User: My target is an ArsR family transcriptional regulator from a Planctomycetota bacterium, and my starting binder is a 114-residue nanobody.
Target sequence, possibly one domain of the protein: MNATQPIPWQSLEKAAECFRVLAHPVRLRIVETVLARRATVGELAEVCELPPAMMSAHLRLMQRCGLLLAEREGRFCHYRAATDCLVDLMTCIRHRFDGEPPPPRKRS
Starting nanobody: QVQLVESGGGLVQAGGSLRLSCAASGSKYPIYDMGWYRQAPGKQRELVAAIIYLIGIKYADSVKGRFTLSRDNAKNTVYLQMNSLKPEDTAVYYCNVYLYRDYWGQGTQVTVSS

A model of the two together, with the target as the first chain:
């Protein structure tokens, strides 16, 4: 807690980049999932209903900006959240949107 | 952070029953994975039963048909009903939840006498 000093601009730049990465429904689902358990690419692909190659691309992007960690155990690689700050973020999302009624359905 | 309170252990004769409970508190975010592990003297900690997000309930082969895991979502509490207990079930039973990382209870002793 540093209430008397503003956050440095370099830190805000890094934070903005992480938020750009998080601004995607699939990547938010990935965060939700890895907070609940460590998961392999295949498990995450199944949850998000994506081909494994597409899921790997999301995971690499999120890992590169420091949102996820990959952990190897022999042949298997699983992902977990890199920081507990993601718990606070997902808590806020649930409070703001979880109880909101679904939007009206349009044609198709 | 997450705090776990276990209860329900004790001494019981073979063939008897016990019900373990574990209440999780201190989290503003839902806890999806909850369960029980056990550790007997001289052995490694092993899974007994757990609710696993998006998969369902998993049981160790040695307890299938005898133990039943259930959950009260309103109380954030998981229960382990242990029936037909055997001396081999004697162990310290640990509650486990996962949110970002593993959290463990202090453990509760279950002793099954012949």
């Amino acid at each position: 807690m540093n209430a008397t000093q503003p956050i440095p601009w370099q830190s805000l730049e890094k934070a903005a980049e992480c938020f750009r990465v998080l601004a995607h429904p699939v990547r938010l689902r990935i965060v939700e999932t890895v907070l609940a358990r460590r998961a392999t690419v295949g498990e995450l692909a199944e949850v998000c209903e994506l081909p494994p190659a597409m899921m790997s691309a999301h995971l690499r992007l999120m890992q590169r900006c420091g949102l996820l960690l990959a952990e190897r155990e022999g042949r298997f690689c699983h992902y977990r959240a890199a920081t507990d700050c993601l718990v606070d973020l997902m808590t806020c999302i649930r409070h703001r949107f979880d109880g909101e009624p679904p939007p009206p359905r349009k044609r198709s | 952070q997450v705090q776990l309170v276990e209860s329900g252990g004790g001494l019981v004769q073979a063939g008897g029953s016990l019900r373990l409970s574990c209440a999780a508190s201190g989290s503003k975010y839902p806890i999806y994975d909850m369960g029980w592990y056990r550790q007997a003297p001289g052995k490694q900690r092993e899974l007994v039963a757990a609710i696993i997000y998006l998969i369902g309930i998993k049981y160790a082969d040695s307890v299938k048909g005898r133990f039943t895991l259930s959950r009260d979502n309103a109380k954030n509490t998981v229960y382990l009903q242990m029936n037909s207990l055997k001396p081999e079930d004697t162990a310290v039973y640990y509650c486990n939840v996962y949110l970002y990382r593993d959290y463990w209870g202090q453990g509760t002793q279950v002793t099954v006498s012949s």
What is this target, and where does the nanobody sit on it?

Advisor: ArsR family proteins are typically small DNA-binding repressors, many of which respond to metal ions. The modelled site combines a helix and the loop after it (E32 to R38), V47, a short stretch from R80 to D84, and a second helix reaching R94. It offers greasy patches around L35, A36, V47 and V87, with positive charge at R37, R38 and R94. Everything here, shapes and outcomes alike, is a structural model's unverified prediction, likely at best. Residues are numbered sequentially along each chain, not by an antibody scheme.

User: And which nanobody residues touch it at the start?

Advisor: In CDR1, Y29 lies against the target's V87, M90, T91 and R94, P30 against R94, and Y32 meets A36 and hydrogen-bonds to R94. In CDR2, Y53 covers T33 and A36, and L54 covers V47. In CDR3, Y98 spans L35 to R38, L99 meets V87, Y100 runs along L35 and A81 to D84, and D102 forms a salt bridge with R38.

User: Step one is M34A/Y100W, in CDR1 and CDR3. Were the binder to carry both, how would it fare against the template?

Advisor: Likely far worse than the template, which stays as it is. M34 has no steady contact with the target, while Y100 packs along L35, A81, A82, T83 and D84 and shares a backbone-to-backbone hydrogen bond with L35. With both swaps, the model no longer places the nanobody reliably, so there are no new contacts to read. Nothing here says which swap is responsible.

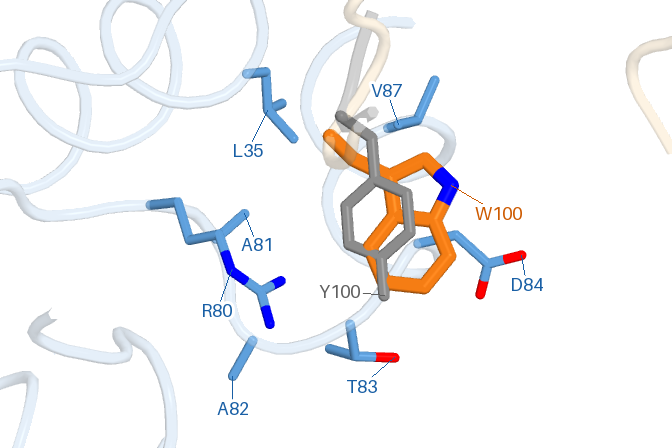
Y100W in CDR3, with the old side chain in gray, the new one in orange, and target residues L35, R80, A81, A82, T83, D84 and V87 in blue. Only one of the repeated predictions is pictured each time, with dashes for its possible hydrogen bonds; a bond that most other predictions lack is treated as absent in the text.

User: Next, D33T in CDR1. What's the binding verdict?

Advisor: Favorable: much stronger binding is predicted, and T33 joins the template. D33 only grazes the target's A36 and R37. The T33 side chain hydrogen-bonds to the backbone of A36, and the nanobody's Y53 now also rests on the target's E32. A plausible reason is that a small, uncharged polar side chain suits this spot better than a full negative charge.

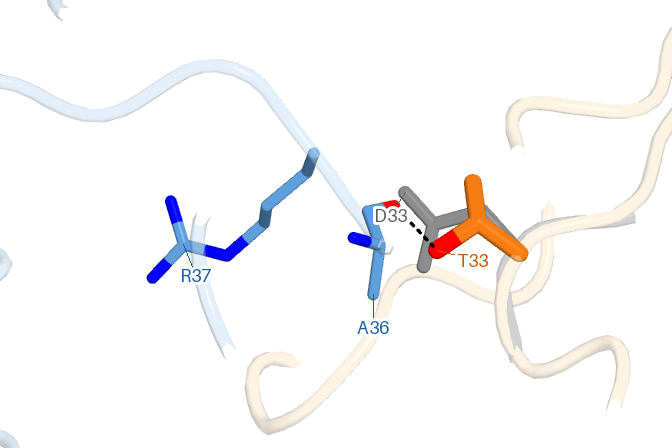
D33T in CDR1, shown with target residues A36 and R37.

User: L54Y/Y100V changes CDR2 and CDR3 together. Rate it: helps, hurts, or neutral?

Advisor: Neutral, by prediction, so the template doesn't change. Y54 keeps L54's contact with the target's V47 and adds R105 and a hydrogen bond to R107. V100 keeps the backbone bond to L35 but gives up Y100's packing on L35, A81, T83 and D84. Nearby, Y29 gains L35, and R37 trades contact with I55 for contact with Y53. Perhaps the added contacts at 54 offset what the smaller side chain loses at 100, but the pair can't be split.

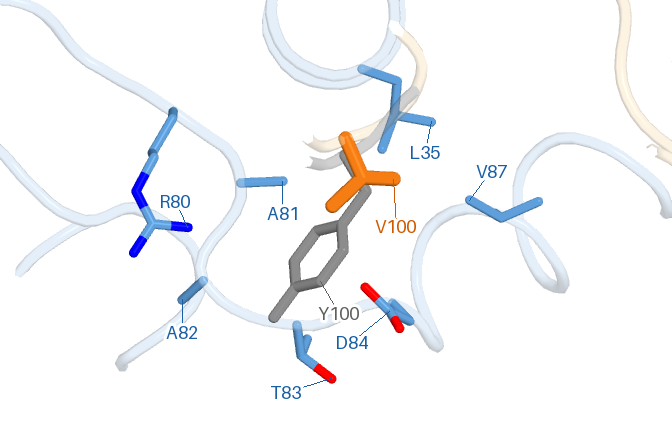
Y100V in CDR3, shown with target residues L35, R80, A81, A82, T83, D84 and V87.

User: Would ordering Y98W, in CDR3, give me a better binder than the template?

Advisor: No, a worse binder is expected, and the template stands. Y98 packs on the target's L35, A36, R37 and R38. W98 keeps the last three, adds R80 and hydrogen-bonds to the backbone of V34, but loses L35. Around it, Y53 gives up its packing and hydrogen bond with the target's E32 while gaining R37, and Y100 no longer packs on L35. The larger ring may be disturbing its neighbours, costing more than its own new contacts bring.

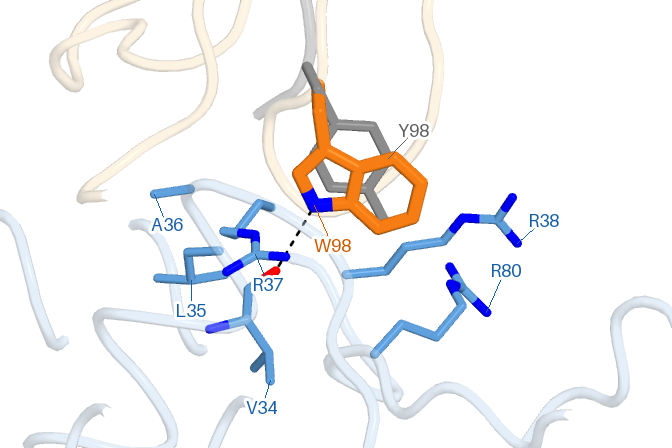
Y98W in CDR3, shown with target residues V34, L35, A36, R37, R38 and R80.

User: Now Y29R/L99F, in CDR1 and CDR3. How would a binder carrying both compare with the template?

Advisor: Likely far worse, so neither swap is kept. Y29 spans the target's V87, M90, T91 and R94, and R29 holds only T91. F99 still packs on V87, much as L99 did. P30 also loses R94 and Y32 loses A36, though Y53 gains R37. An arginine facing the target's own R94 probably suffers from like charge, but F99's share of the damage is unknown.

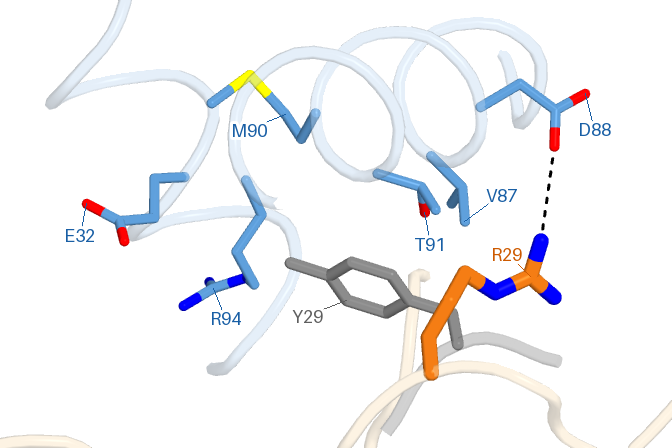
Y29R in CDR1, shown with target residues E32, V87, D88, M90, T91 and R94.

User: What's the binding verdict on Y32E/Y100W, one swap in CDR1 and one in CDR3?

Advisor: Favorable: stronger binding is predicted, and both swaps enter the template, which now carries E32, T33 and W100. The nanobody's E32 keeps Y32's contact with A36 but loses the hydrogen bond to R94. W100 keeps the backbone bond to L35 and packs on A81, A82, T83, D84 and now V87. Y29 and L99 both pick up L35, while Y53 lets go of the target's E32. The broader aromatic surface at 100 may well help, but the pair was tried together, so neither swap can claim the gain.

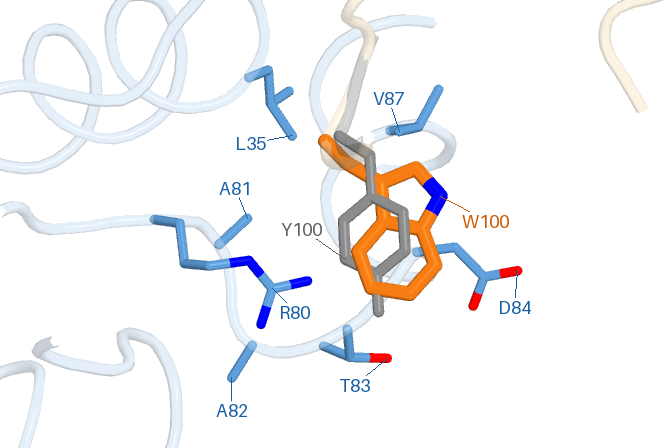
Y100W in CDR3, shown with target residues L35, R80, A81, A82, T83, D84 and V87.

User: L99I in CDR3 just moves a branch on the side chain. Helps, hurts, or neutral?

Advisor: Hurts, the model predicts, and L99 stays. L99 packs on the target's L35 and V87, and I99 only brushes them. Both side chains are equally greasy and about the same size, so the difference is probably one of shape.

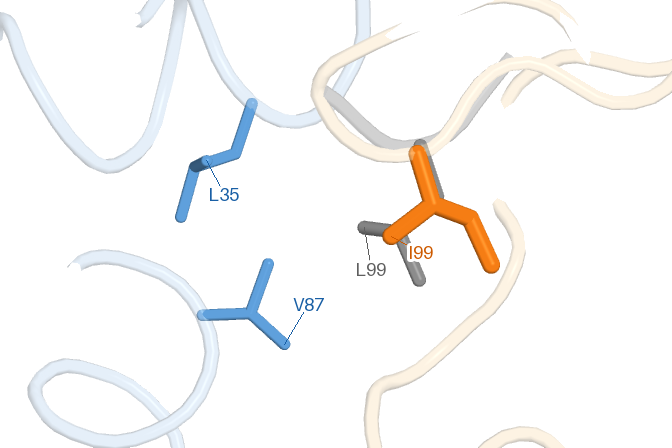
L99I in CDR3, shown with target residues L35 and V87.

User: Would ordering L54N/Y98D, in CDR2 and CDR3, give me a better binder than I have now?

Advisor: No, a much worse binder is expected, and the template is unchanged. L54 covers the target's V47, and Y98 covers L35, A36, R37 and R38. With both replaced, the model finds no dependable placement. Each swap trades a large, mostly greasy side chain for a small polar one, which likely leaves the target's hydrophobic patches uncovered, even with arginines near D98. How the blame divides is unclear.

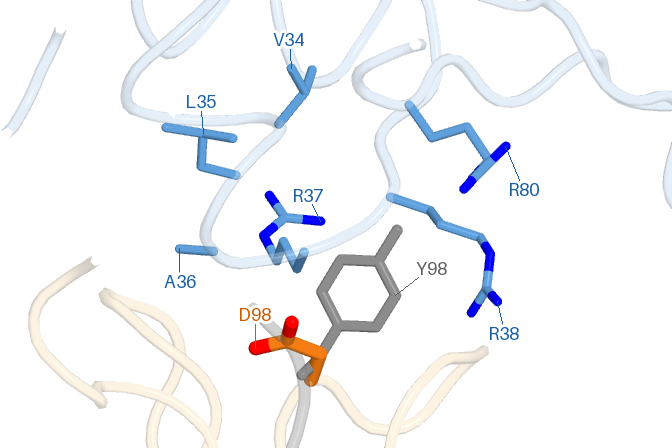
Y98D in CDR3, laid onto the earlier design's pose, with target residues V34, L35, A36, R37, R38 and R80.

User: Y29W/Y53Q touches CDR1 and CDR2. Were the binder to carry it, how would it do against the template?

Advisor: Likely far worse, and the template holds. Y29 packs on the target's L35, V87, M90, T91 and R94. Y53 packs on T33, A36 and R37 and makes a backbone hydrogen bond to R37. With both swaps the predicted placement falls apart. Q53 gives up an aromatic ring while W29 keeps one, so the loss at 53 is a reasonable suspect, but only a suspect.

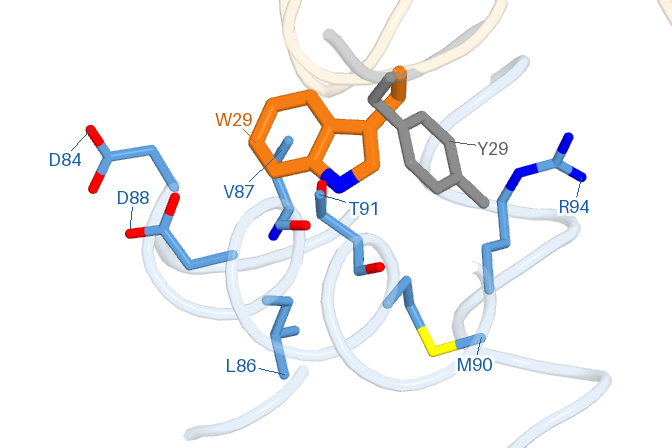
Y29W in CDR1, laid onto the earlier design's pose, with target residues D84, L86, V87, D88, M90, T91 and R94.

User: What's the verdict on W100S, alone in CDR3?

Advisor: Unfavorable: much weaker binding is predicted, so W100 stays. S100 keeps the backbone bond to L35 and hydrogen-bonds to D84, and Y29 gains a hydrogen bond to R94. What disappears is W100's packing on A81, A82, T83, D84 and V87. Since this swap stands alone, it suggests that the broad aromatic surface matters here, and that the new polar contacts don't replace it.

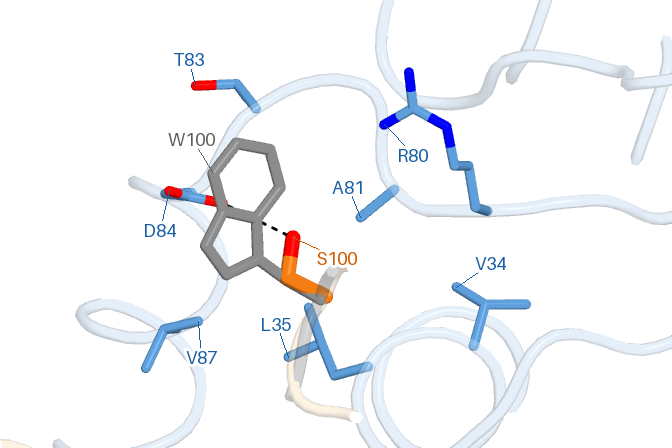
W100S in CDR3, shown with target residues V34, L35, R80, A81, T83, D84 and V87.

User: Rate P30T/Y53W, in CDR1 and CDR2: helps, hurts, or neutral?

Advisor: Hurts, and badly, by prediction; neither is carried forward. P30 packs on the target's R94, and T30 finds no lasting partner. W53 keeps T33, A36 and the backbone bond to R37, and it trades packing on R37 for packing on the target's E32. Elsewhere, Y29 loses L35 and W100 loses A82. These losses look modest for so large a drop, so the contacts explain it only partly, and the two swaps remain tangled.

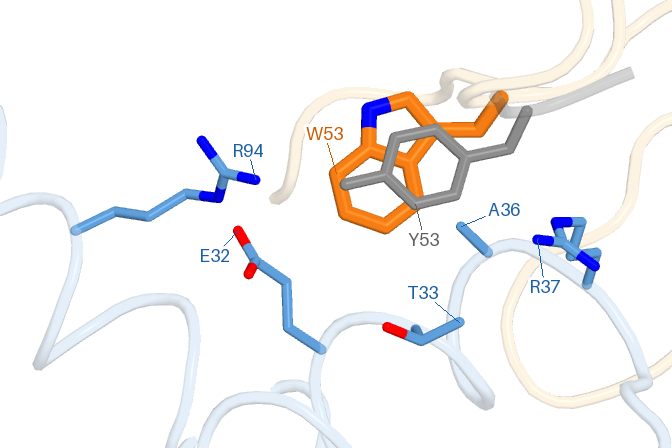
Y53W in CDR2, shown with target residues E32, T33, A36, R37 and R94.

User: Would ordering Y29R/Y53W, again CDR1 and CDR2, get me a better binder?

Advisor: No, a much worse one is expected, and the template stays put. Y29's wide contact from L35 to R94 and Y53's cover over T33, A36 and R37 both vanish, because the model can't settle on a placement. As before, R29 would bring positive charge close to the target's R94, a likely handicap, though W53 could contribute too.

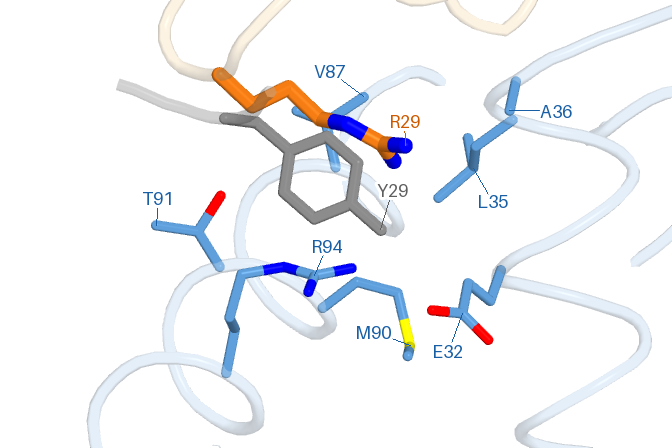
Y29R in CDR1, shown with target residues E32, L35, A36, V87, M90, T91 and R94.

User: How would P30G/Y53N, in the same two loops, fare against the template?

Advisor: Likely far worse, and the template is kept. P30 leans on the target's R94, while Y53 holds T33, A36 and R37. After the swaps, no reliable interface is modelled. Both replacements are much smaller, so lost packing surface is a fair guess, with no way to apportion it.

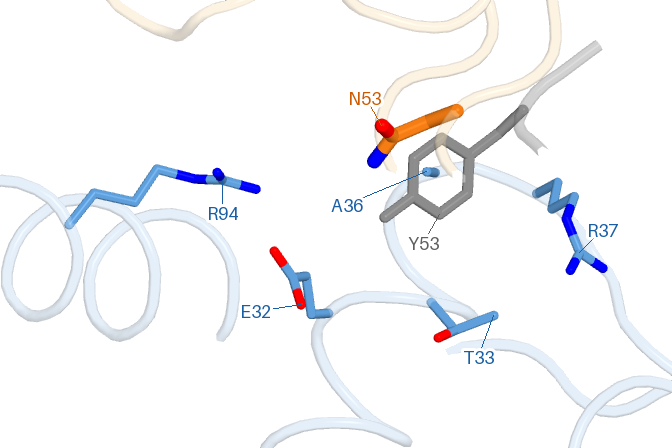
Y53N in CDR2, shown with target residues E32, T33, A36, R37 and R94.

User: E32D/I55V trims the nanobody's E32 in CDR1 and I55 in CDR2. What's the binding verdict?

Advisor: Indifferent: no real change is predicted, so the template keeps E32 and I55. The nanobody's E32 packs on A36, and D32 makes no steady contact. I55 packs on R37, and V55 merely grazes it. Y53 also loses its backbone bond to R37. Contacts thin out without a predicted penalty, and the model gives no clear reason. Perhaps these edge contacts carry little weight.

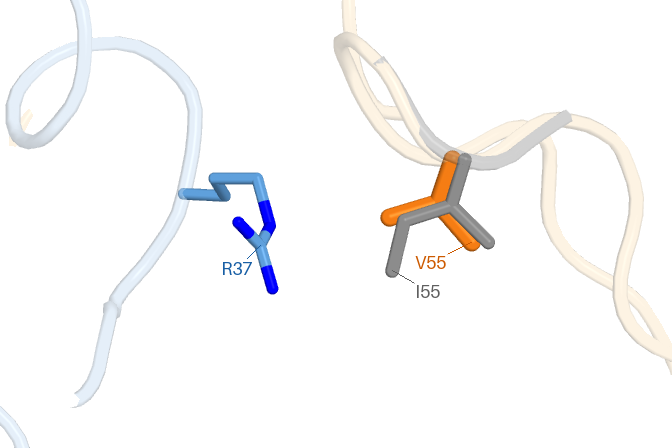
I55V in CDR2, shown with target residue R37.

User: I55W/W100S pairs CDR2 with CDR3. Helps, hurts, or neutral?

Advisor: Hurts a great deal, according to the prediction, and the template is unchanged. W55 keeps R37 and adds the target's E43. S100 keeps the backbone bond to L35 and hydrogen-bonds to D84, but loses W100's packing. Y29 gains a hydrogen bond to R94, and the nanobody's R101 forms a salt bridge with D84. W100S alone is also predicted to be far worse, so the missing aromatic surface probably dominates, whatever W55 adds or costs.

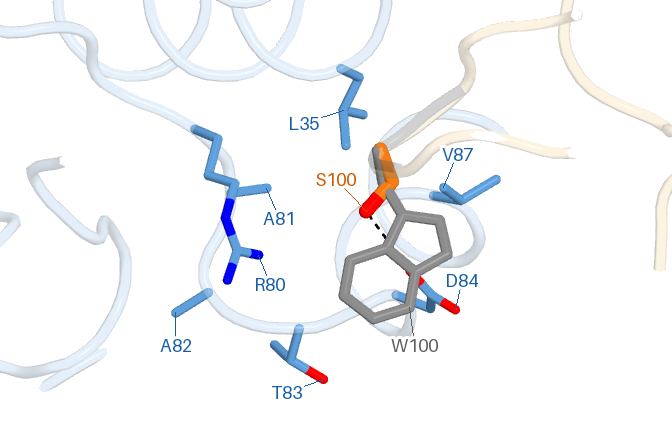
W100S in CDR3, shown with target residues L35, R80, A81, A82, T83, D84 and V87.

User: Would ordering P30T by itself, in CDR1, give me a better binder than the template?

Advisor: No, a worse binder is expected, and P30 stays. T30 loses P30's contact with the target's R94. Y29 gains a hydrogen bond to R94 but lets go of L35, and so does L99. Threonine is more polar than proline, which may suit this packing role less well.

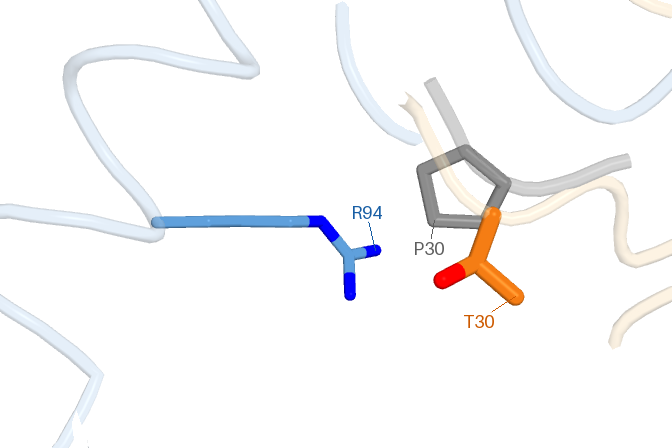
P30T in CDR1, shown with target residue R94.

User: And Y53F, in CDR2, which removes only a hydroxyl? How would it compare with the template?

Advisor: Likely worse, so Y53 is retained. F53 keeps T33, A36 and the backbone bond to R37, and it gains the target's E32 while losing its packing on R37. Y29 also loses L35. The hydroxyl makes no modelled hydrogen bond to the target in the template, so the contacts only hint at why it matters.

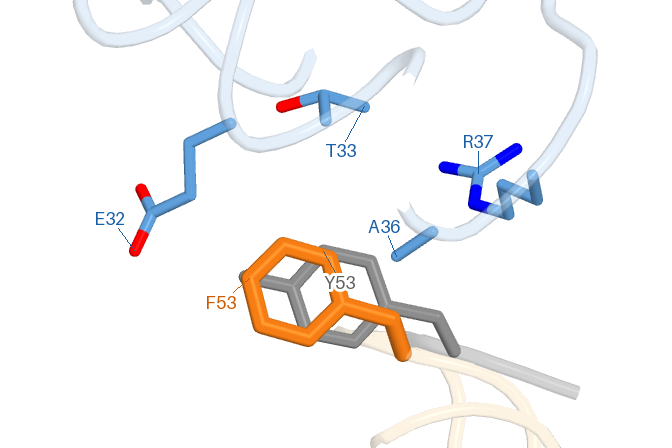
Y53F in CDR2, shown with target residues E32, T33, A36 and R37.

User: Which design comes out on top overall?

Advisor: The template from Y32E/Y100W, which also carries D33T. It is predicted to be far better than the starting nanobody, with moderate confidence in its interface.
Best design: QVQLVESGGGLVQAGGSLRLSCAASGSKYPIETMGWYRQAPGKQRELVAAIIYLIGIKYADSVKGRFTLSRDNAKNTVYLQMNSLKPEDTAVYYCNVYLWRDYWGQGTQVTVSS

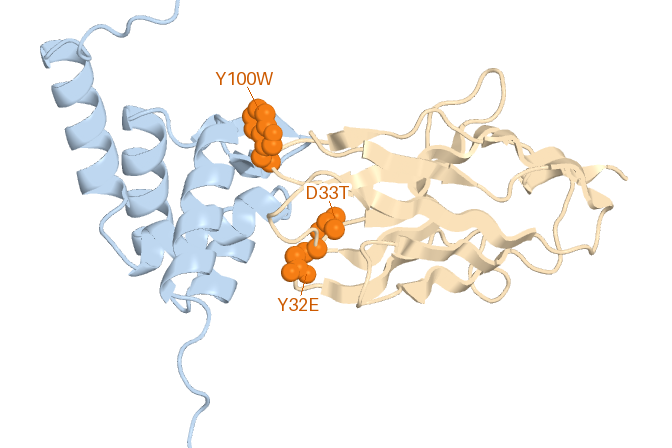
The whole final complex, with the target in pale blue, the nanobody in pale orange, and the side chains that differ from the start as orange spheres.

User: So what does this target want from a binder?

Advisor: The predictions favor a broad, mostly aromatic and greasy surface with a few well-placed polar contacts. At 100, tryptophan over A81 to V87 looks best. Serine alone is far worse, even with the backbone bond to L35 intact, so that bond isn't enough, while valine came out level only alongside L54Y. At 98, keep tyrosine over L35 to R38: tryptophan is worse, and aspartate failed in a pair. At 99, leucine beats isoleucine against L35 and V87.

At 53, tyrosine is favored over T33, A36 and R37. Phenylalanine alone is worse, and tryptophan, glutamine and asparagine all sat in pairs that fell far behind. At 29, tyrosine is the safe choice: arginine near R94 did badly in two pairs and tryptophan in one, though none was tested alone. Proline at 30 beats threonine against R94. At 33, a small, uncharged polar side chain that can reach the backbone of A36 gives the clearest single gain.

Other positions are less certain. Glutamate at 32 arrived with W100, so its own value is unproven, and shortening it along with I55 changed little. At 54, a side chain that covers V47 seems sensible, as leucine and tyrosine both do. D102's salt bridge with R38 was never varied, so keeping it is simply prudent. Above all, avoid stripping large side chains from the centre of the interface, placing positive charge beside R94, or assuming that a new hydrogen bond will repay lost packing.